User: How does this nanobody sit on bacterial ferrous iron transport protein A?
Target: MDKKSAQNIEKPDTGSKSPESLKPLSDLPRESRAIVRYLRGGRGFSARLASMGVTPGVEVTVLQNFGRGPMIVTVRDTRIALGRGEAHKVLVEAL
Starting nanobody: QVQLQESGGGLVQAGGSLRLSCAASGQISGIPIMGWFRQAPGKEREFVALILLVYDYPYYADSVQGRFTISRDNAETTVYLQMNSLKPEDTAVYYCAAGKNNVLDDSKYYDYWGQGTQVTVSS

Structure prediction before any mutation:
Amino acid sequence: MDKKSAQNIEKPDTGSKSPESLKPLSDLPRESRAIVRYLRGGRGFSARLASMGVTPGVEVTVLQNFGRGPMIVTVRDTRIALGRGEAHKVLVEAL
Amino acid sequence: QVQLQESGGGLVQAGGSLRLSCAASGQISGIPIMGWFRQAPGKEREFVALILLVYDYPYYADSVQGRFTISRDNAETTVYLQMNSLKPEDTAVYYCAAGKNNVLDDSKYYDYWGQGTQVTVSS
């Protein structure tokens, strides 16, 4: 358990920052701006988000987050909807 | 692979109502989003309303918020647009659309389109 998954090298920034400096996208209120840092899902999840422009290093702006239902964000002028579980798996650095 | 057929368009006086229907057929399982766009002569196609099917969640353009209601039947094959308090500026060809991902109000991300139904609102 602490071998391969704990040694996942595609997320090196996790080791260089405290967990409190990154938070799930789902926690950000309306009008927040943030930079995507990690996607905490499998390959299918990451590919689907990438198809909508959500990749590490990209800025997102929260348009709607009522705490229930889908979350709506803008990525490079494209508005997308994310389920709460999806948004929870997107770790961001708030700006 | 997904076919969309609109119906319910027509001529109505300002202040009136119409209900549009969009029947979907083909490989419709797993489609996450369906909605409506409209195009007036000489204008770009603009977003009107959509429903996120997994969440049963409607989303509207500002210009129609409070006047239009999008819904669907429980059989998952038909989406409705109830248009109330219609204005002359609502005159357009209305297109049903469906997409493979949850990109909301950008028409280039919708993969399937109906043929359109004319809505004309007279004063």

Expert: Numbering runs sequentially along each chain. The nanobody's CDR3 lies along the target strand R79 to A81, making backbone hydrogen bonds and reaching the target's helical M52. CDR2 covers the target's P70, I72 and Q64. All structures and outcomes here are computed, with no experimental support.

User: Take the best design so far as the reference. Nanobody L104 contacts target I72, R79 and I80, and D105 forms a salt bridge with R79. Is binding diminished in the L104H, D105F variant?

Expert: Yes, predicted binding is diminished, and no reliable pose emerges. Losing both a hydrophobic contact and a charge pair may explain it.

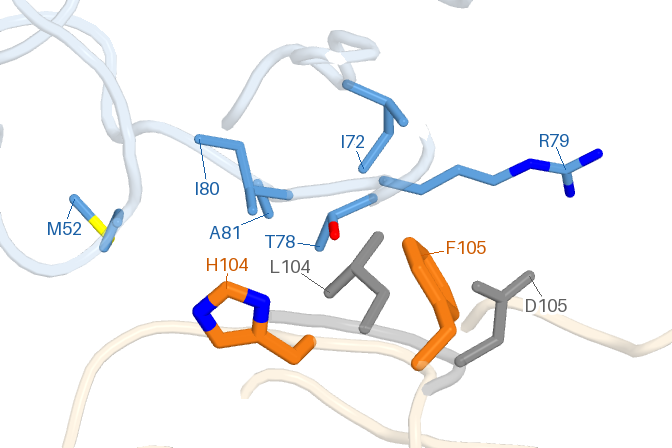
L104H and D105F near target I72, R79 and I80, with old side chains gray, new ones orange and target residues blue. Only one of the repeated predictions is pictured each time, with dashes for its possible hydrogen bonds; the discussion ignores those that don't recur across predictions.

User: Gain, loss or no change from Y55T, Y59S, L104I and Y109F? Y55 touches target P70 and G83, Y59 meets I72 and R79, L104 lies against the strand, and Y109 grazes T78.

Expert: A predicted loss, with the pose uncertain. Shrinking two aromatic side chains probably sacrifices contact surface.

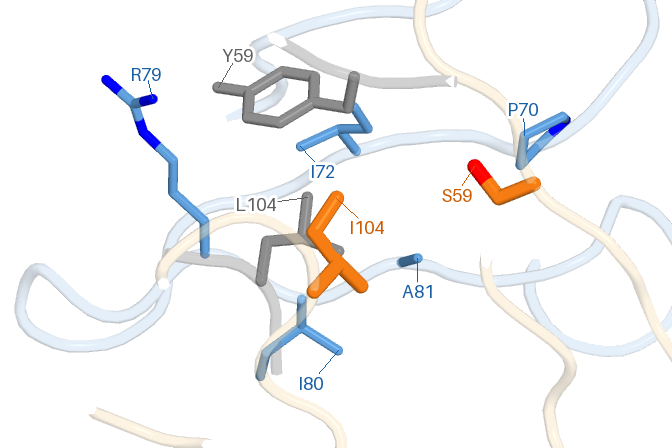
L104I and Y59S near target P70, I72 and R79.

User: Y59 hydrogen-bonds to target R79 and touches I72, while D105 pairs with R79. Would swapping the reference for the Y59W, D105E variant improve our hit?

Expert: Yes, a large predicted improvement, making this the reference. W59 gives up the hydrogen bond but spans target L63 and I72, and E105 keeps the salt bridge. A broader ring may suit that hydrophobic patch, though the longer acid could also contribute.

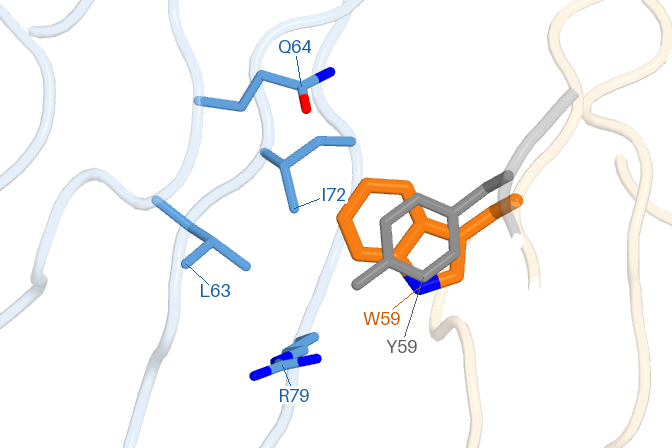
Y59W near target L63, Q64, I72 and R79.

User: N102 makes a backbone hydrogen bond with target A81, and E105 pairs with R79. Do N102L and E105R diminish binding?

Expert: Yes, sharply in the prediction, leaving no dependable pose. R105 would put a positive charge beside target R79, so repulsion is plausible.

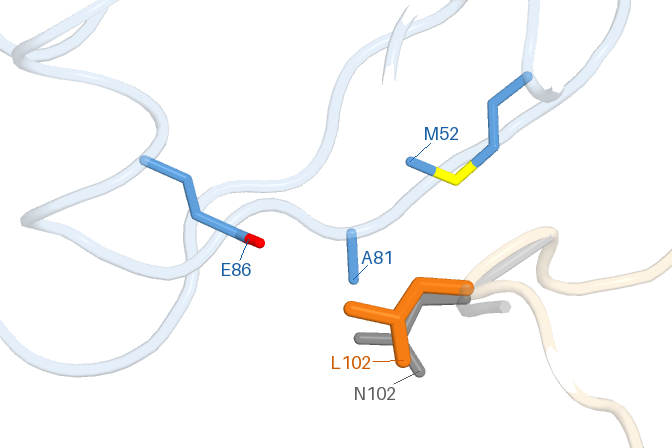
N102L near target M52, A81 and E86.

User: Gain, loss or no change from L52P, Y57H, V103A and E105M? Nanobody L52 touches target P70 and A81, Y57 hydrogen-bonds to Q64, V103 meets M52 and I80, and E105 pairs with R79.

Expert: A large predicted loss, without a settled pose. The charge pair goes, hydrophobic side chains shrink, and proline may distort CDR2.

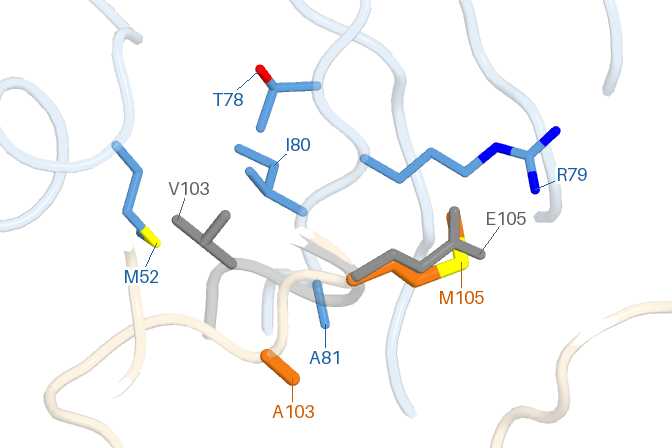
V103A and E105M laid onto the reference's pose, near target M52, R79 and I80.

User: N101 rests on target M52, and N102 on A81. Would the N101T, N102L variant improve our hit?

Expert: No, it's a lateral change in the prediction, so the reference stays. T101 only brushes M52. L102 keeps the hydrogen bond to A81, presumably because that bond uses the backbone.

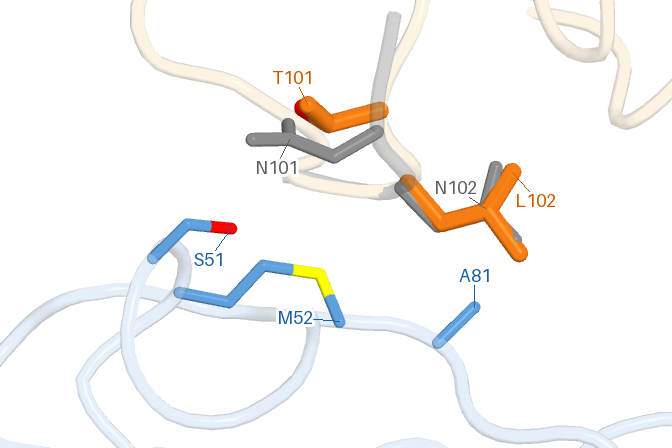
N102L and N101T near target S51, M52 and A81.

User: Nanobody L52 and N102 both touch target A81, and L52 also meets P70. Is binding diminished with L52F and N102H?

Expert: Yes, predicted binding falls steeply, and the placement is unreliable. Two new rings might crowd the surface around A81.

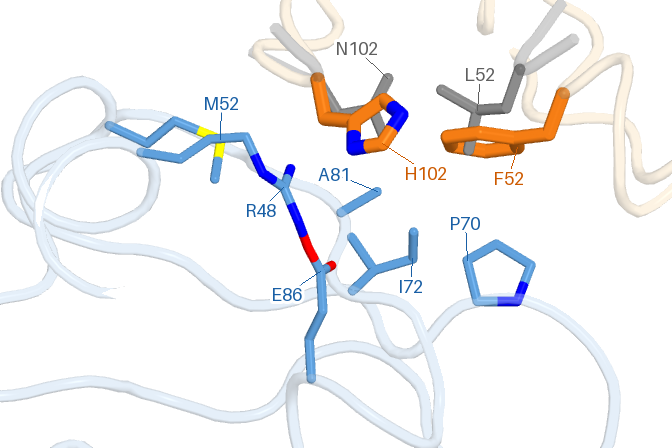
N102H and L52F near target M52, P70 and A81.

User: Gain, loss or no change from Y55W, N102L, V103I and E105D? Y55 touches target P70 and hydrogen-bonds to G83's backbone. N102 meets A81, V103 meets M52 and I80, and E105 pairs with R79.

Expert: No real change is predicted, and the reference stays. W55 adds target G69 but loses the hydrogen bond, and I103 trades I80 for T78. L102 and D105 preserve their predecessors' contacts. Gains and losses may cancel.

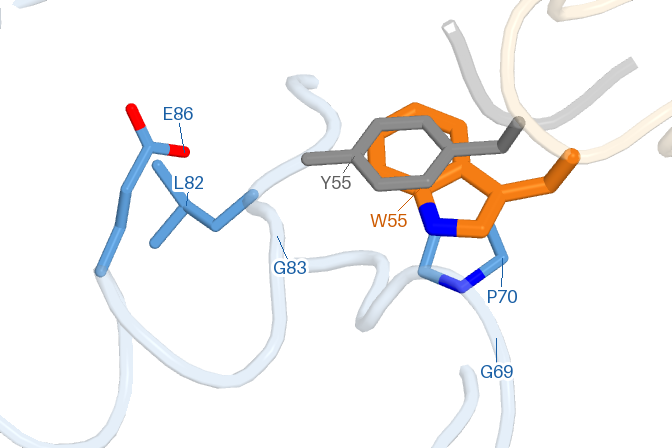
Y55W near target G69, P70 and G83.

User: Would L52F, Y55E, N101W and L104E improve our hit? Nanobody L52 and Y55 flank target P70, N101 touches M52, and L104 contacts I72, R79 and I80.

Expert: No, a major predicted setback, with no trustworthy pose. Placing acids against largely nonpolar surfaces is probably costly.

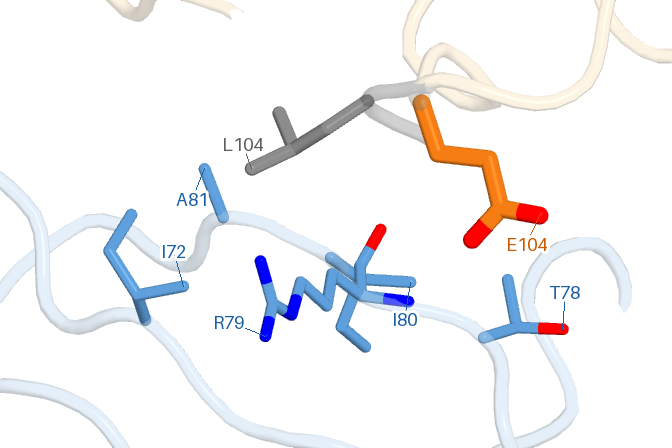
L104E laid onto the reference's pose, near target I72, R79 and I80.

User: N101 touches target M52, and E105 pairs with R79. Is binding diminished with N101D and E105N?

Expert: Yes, greatly in the model, which finds no secure pose. Neutral N105 cannot form the salt bridge, and D101 brings charge toward a methionine. Either could hurt.

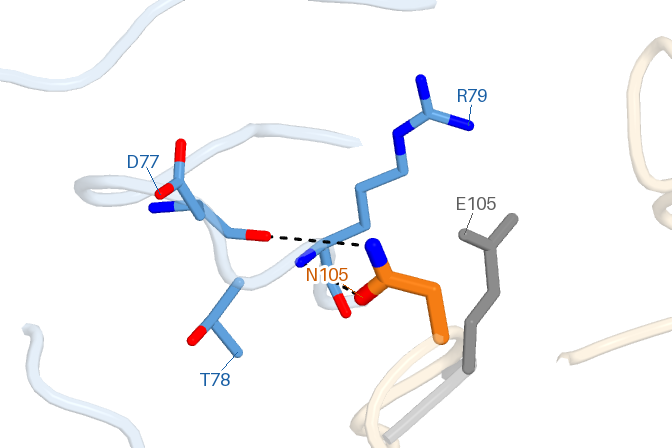
E105N near target D77, T78 and R79.

User: Gain, loss or no change from L52F, Y55P, Y57K and N102G? The three CDR2 residues surround target P70, and N102 bonds to A81.

Expert: A heavy predicted loss, with the pose unresolved. Two rings disappear from around P70, and glycine may loosen CDR3.

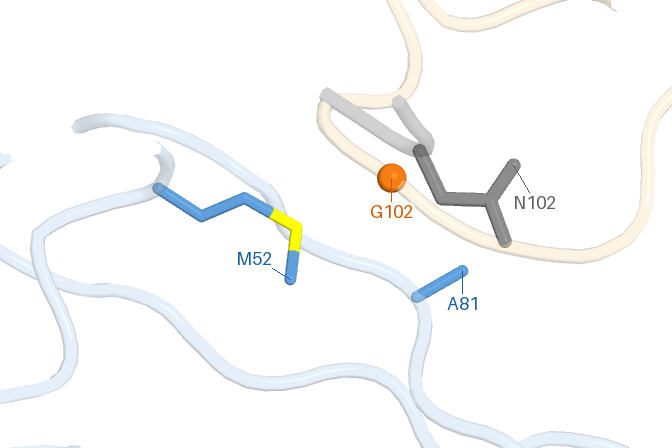
N102G near target M52 and A81.

User: Would L52F, V103P, L104F and Y109N improve our hit? Nanobody L52 touches target P70 and A81, V103 meets M52 and I80, L104 bonds to R79's backbone, and Y109 skims S51.

Expert: No, a predicted setback. F52 adds target I72 and F104 adds A81, but the backbone bond to R79 disappears. P103 touches only T78, and N109 has no stable partner. CDR2 gains contact with G69, while Y55 loses G83 and N101 loses M52. Extra packing apparently cannot offset the disrupted strand pairing.

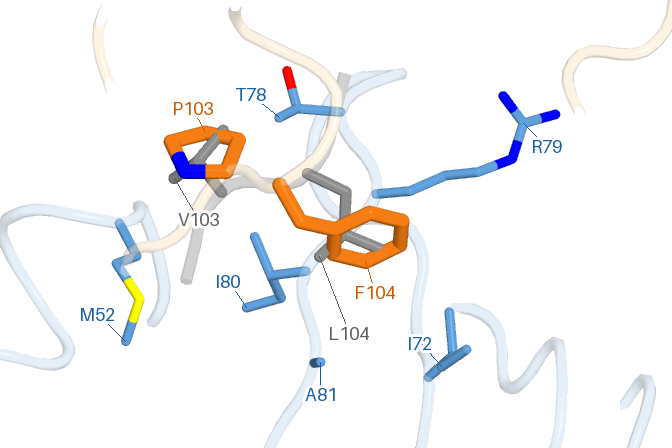
L104F and V103P near target M52, I72, T78 and R79.

User: Y57 hydrogen-bonds to target Q64, and L104 fits against I72 and I80. Do Y57F and L104W diminish binding?

Expert: Yes, severely in the prediction, with no convincing pose. F57 lacks the hydroxyl for hydrogen bonding, and W104 may be too bulky.

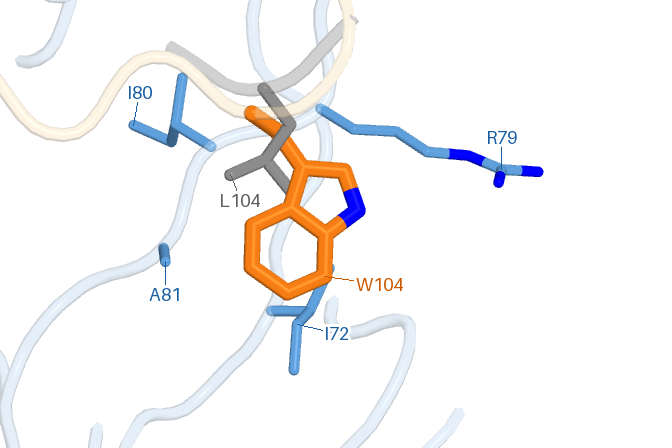
L104W near target I72, R79, I80 and A81.

User: Gain, loss or no change from just Y55W and N102L? Y55 contacts target P70 and G83, and N102 contacts A81.

Expert: A large predicted gain, so both carry forward. W55 loses the G83 hydrogen bond but covers target G69, P70, L82 and G83, while L102 keeps its bond to A81. Broader ring contact is a plausible reason. The same pair was neutral alongside V103I and E105D, so one or both of those apparently offset it.

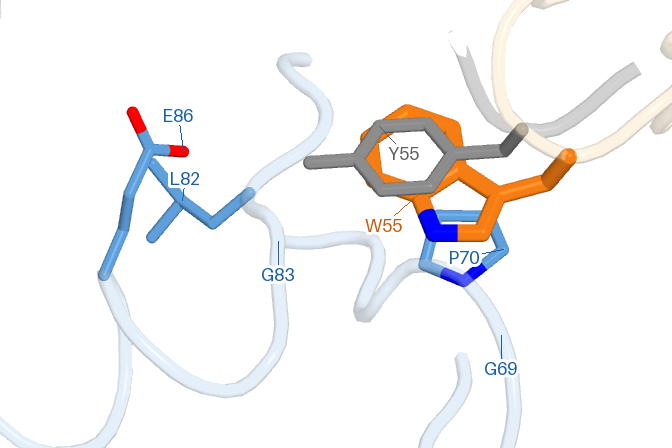
Y55W near target G69, P70, L82 and G83.

User: Would L52F, Y57V, N101R and L104F improve our hit? Nanobody L52 touches target P70 and A81, Y57 bonds to Q64, N101 meets M52, and L104 contacts I72, R79 and I80.

Expert: No, a large predicted setback, lacking a credible pose. V57's side chain cannot hydrogen-bond to Q64, and the phenylalanines may crowd the interface.

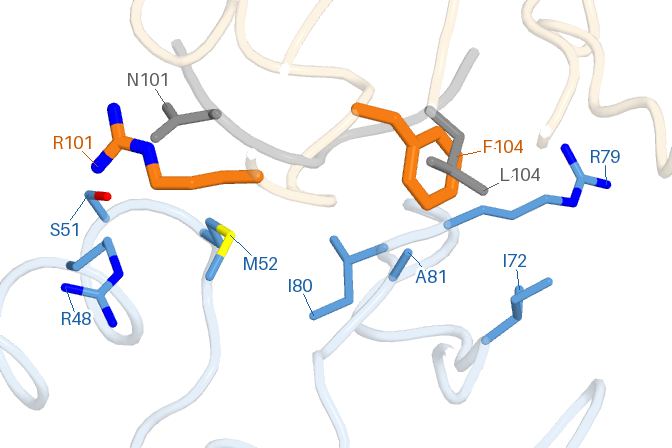
L104F and N101R near target M52, I72 and R79.

User: Is binding diminished with P32K, V54R, Y57N and V103I? P32 and V54 have no lasting target contact, Y57 meets Q64 and P70, and V103 touches M52, T78 and I80.

Expert: No, predicted binding is enhanced, and this becomes the reference. N57 keeps the Q64 hydrogen bond and P70 contact. I103 touches only M52, which N101 now leaves, and K32 and R54 find no steady partner. These contacts don't explain the gain.

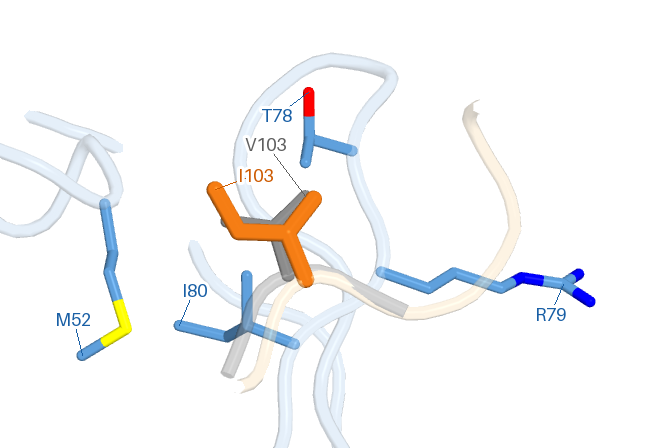
V103I near target M52, T78, R79 and I80.

User: Which design comes out best?

Expert: This latest reference, which has a confidently modelled interface and is predicted to bind far better than the start.
Final nanobody: QVQLQESGGGLVQAGGSLRLSCAASGQISGIKIMGWFRQAPGKEREFVALILLRWDNPWYADSVQGRFTISRDNAETTVYLQMNSLKPEDTAVYYCAAGKNLILEDSKYYDYWGQGTQVTVSS

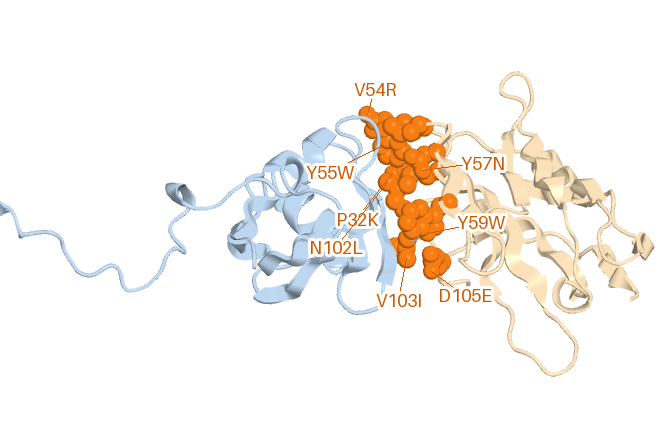
The final complex, with the target pale blue, the nanobody pale orange and side chains differing from the start as orange spheres.

User: What does this target want from a binder?

Expert: The predictions favor backbone pairing from nanobody positions 102 and 104 to target A81 and R79. Around that, they favor leucine at 104 against I72 and I80, valine or isoleucine at 103 against M52, and an acid at 105 facing R79. Position 102 accepts asparagine or leucine.

In CDR2, they favor leucine at 52 against target P70 and A81, tryptophan at 55 over the G69 and P70 loop, and tryptophan at 59 on L63 and I72. Position 57 suits tyrosine or asparagine, both hydrogen-bonding to Q64.

They disfavor removing the acid at 105, putting rings at 52 or 104, charging 104, or introducing proline at contact positions. Every mutation came with others, so these individual preferences remain inferences.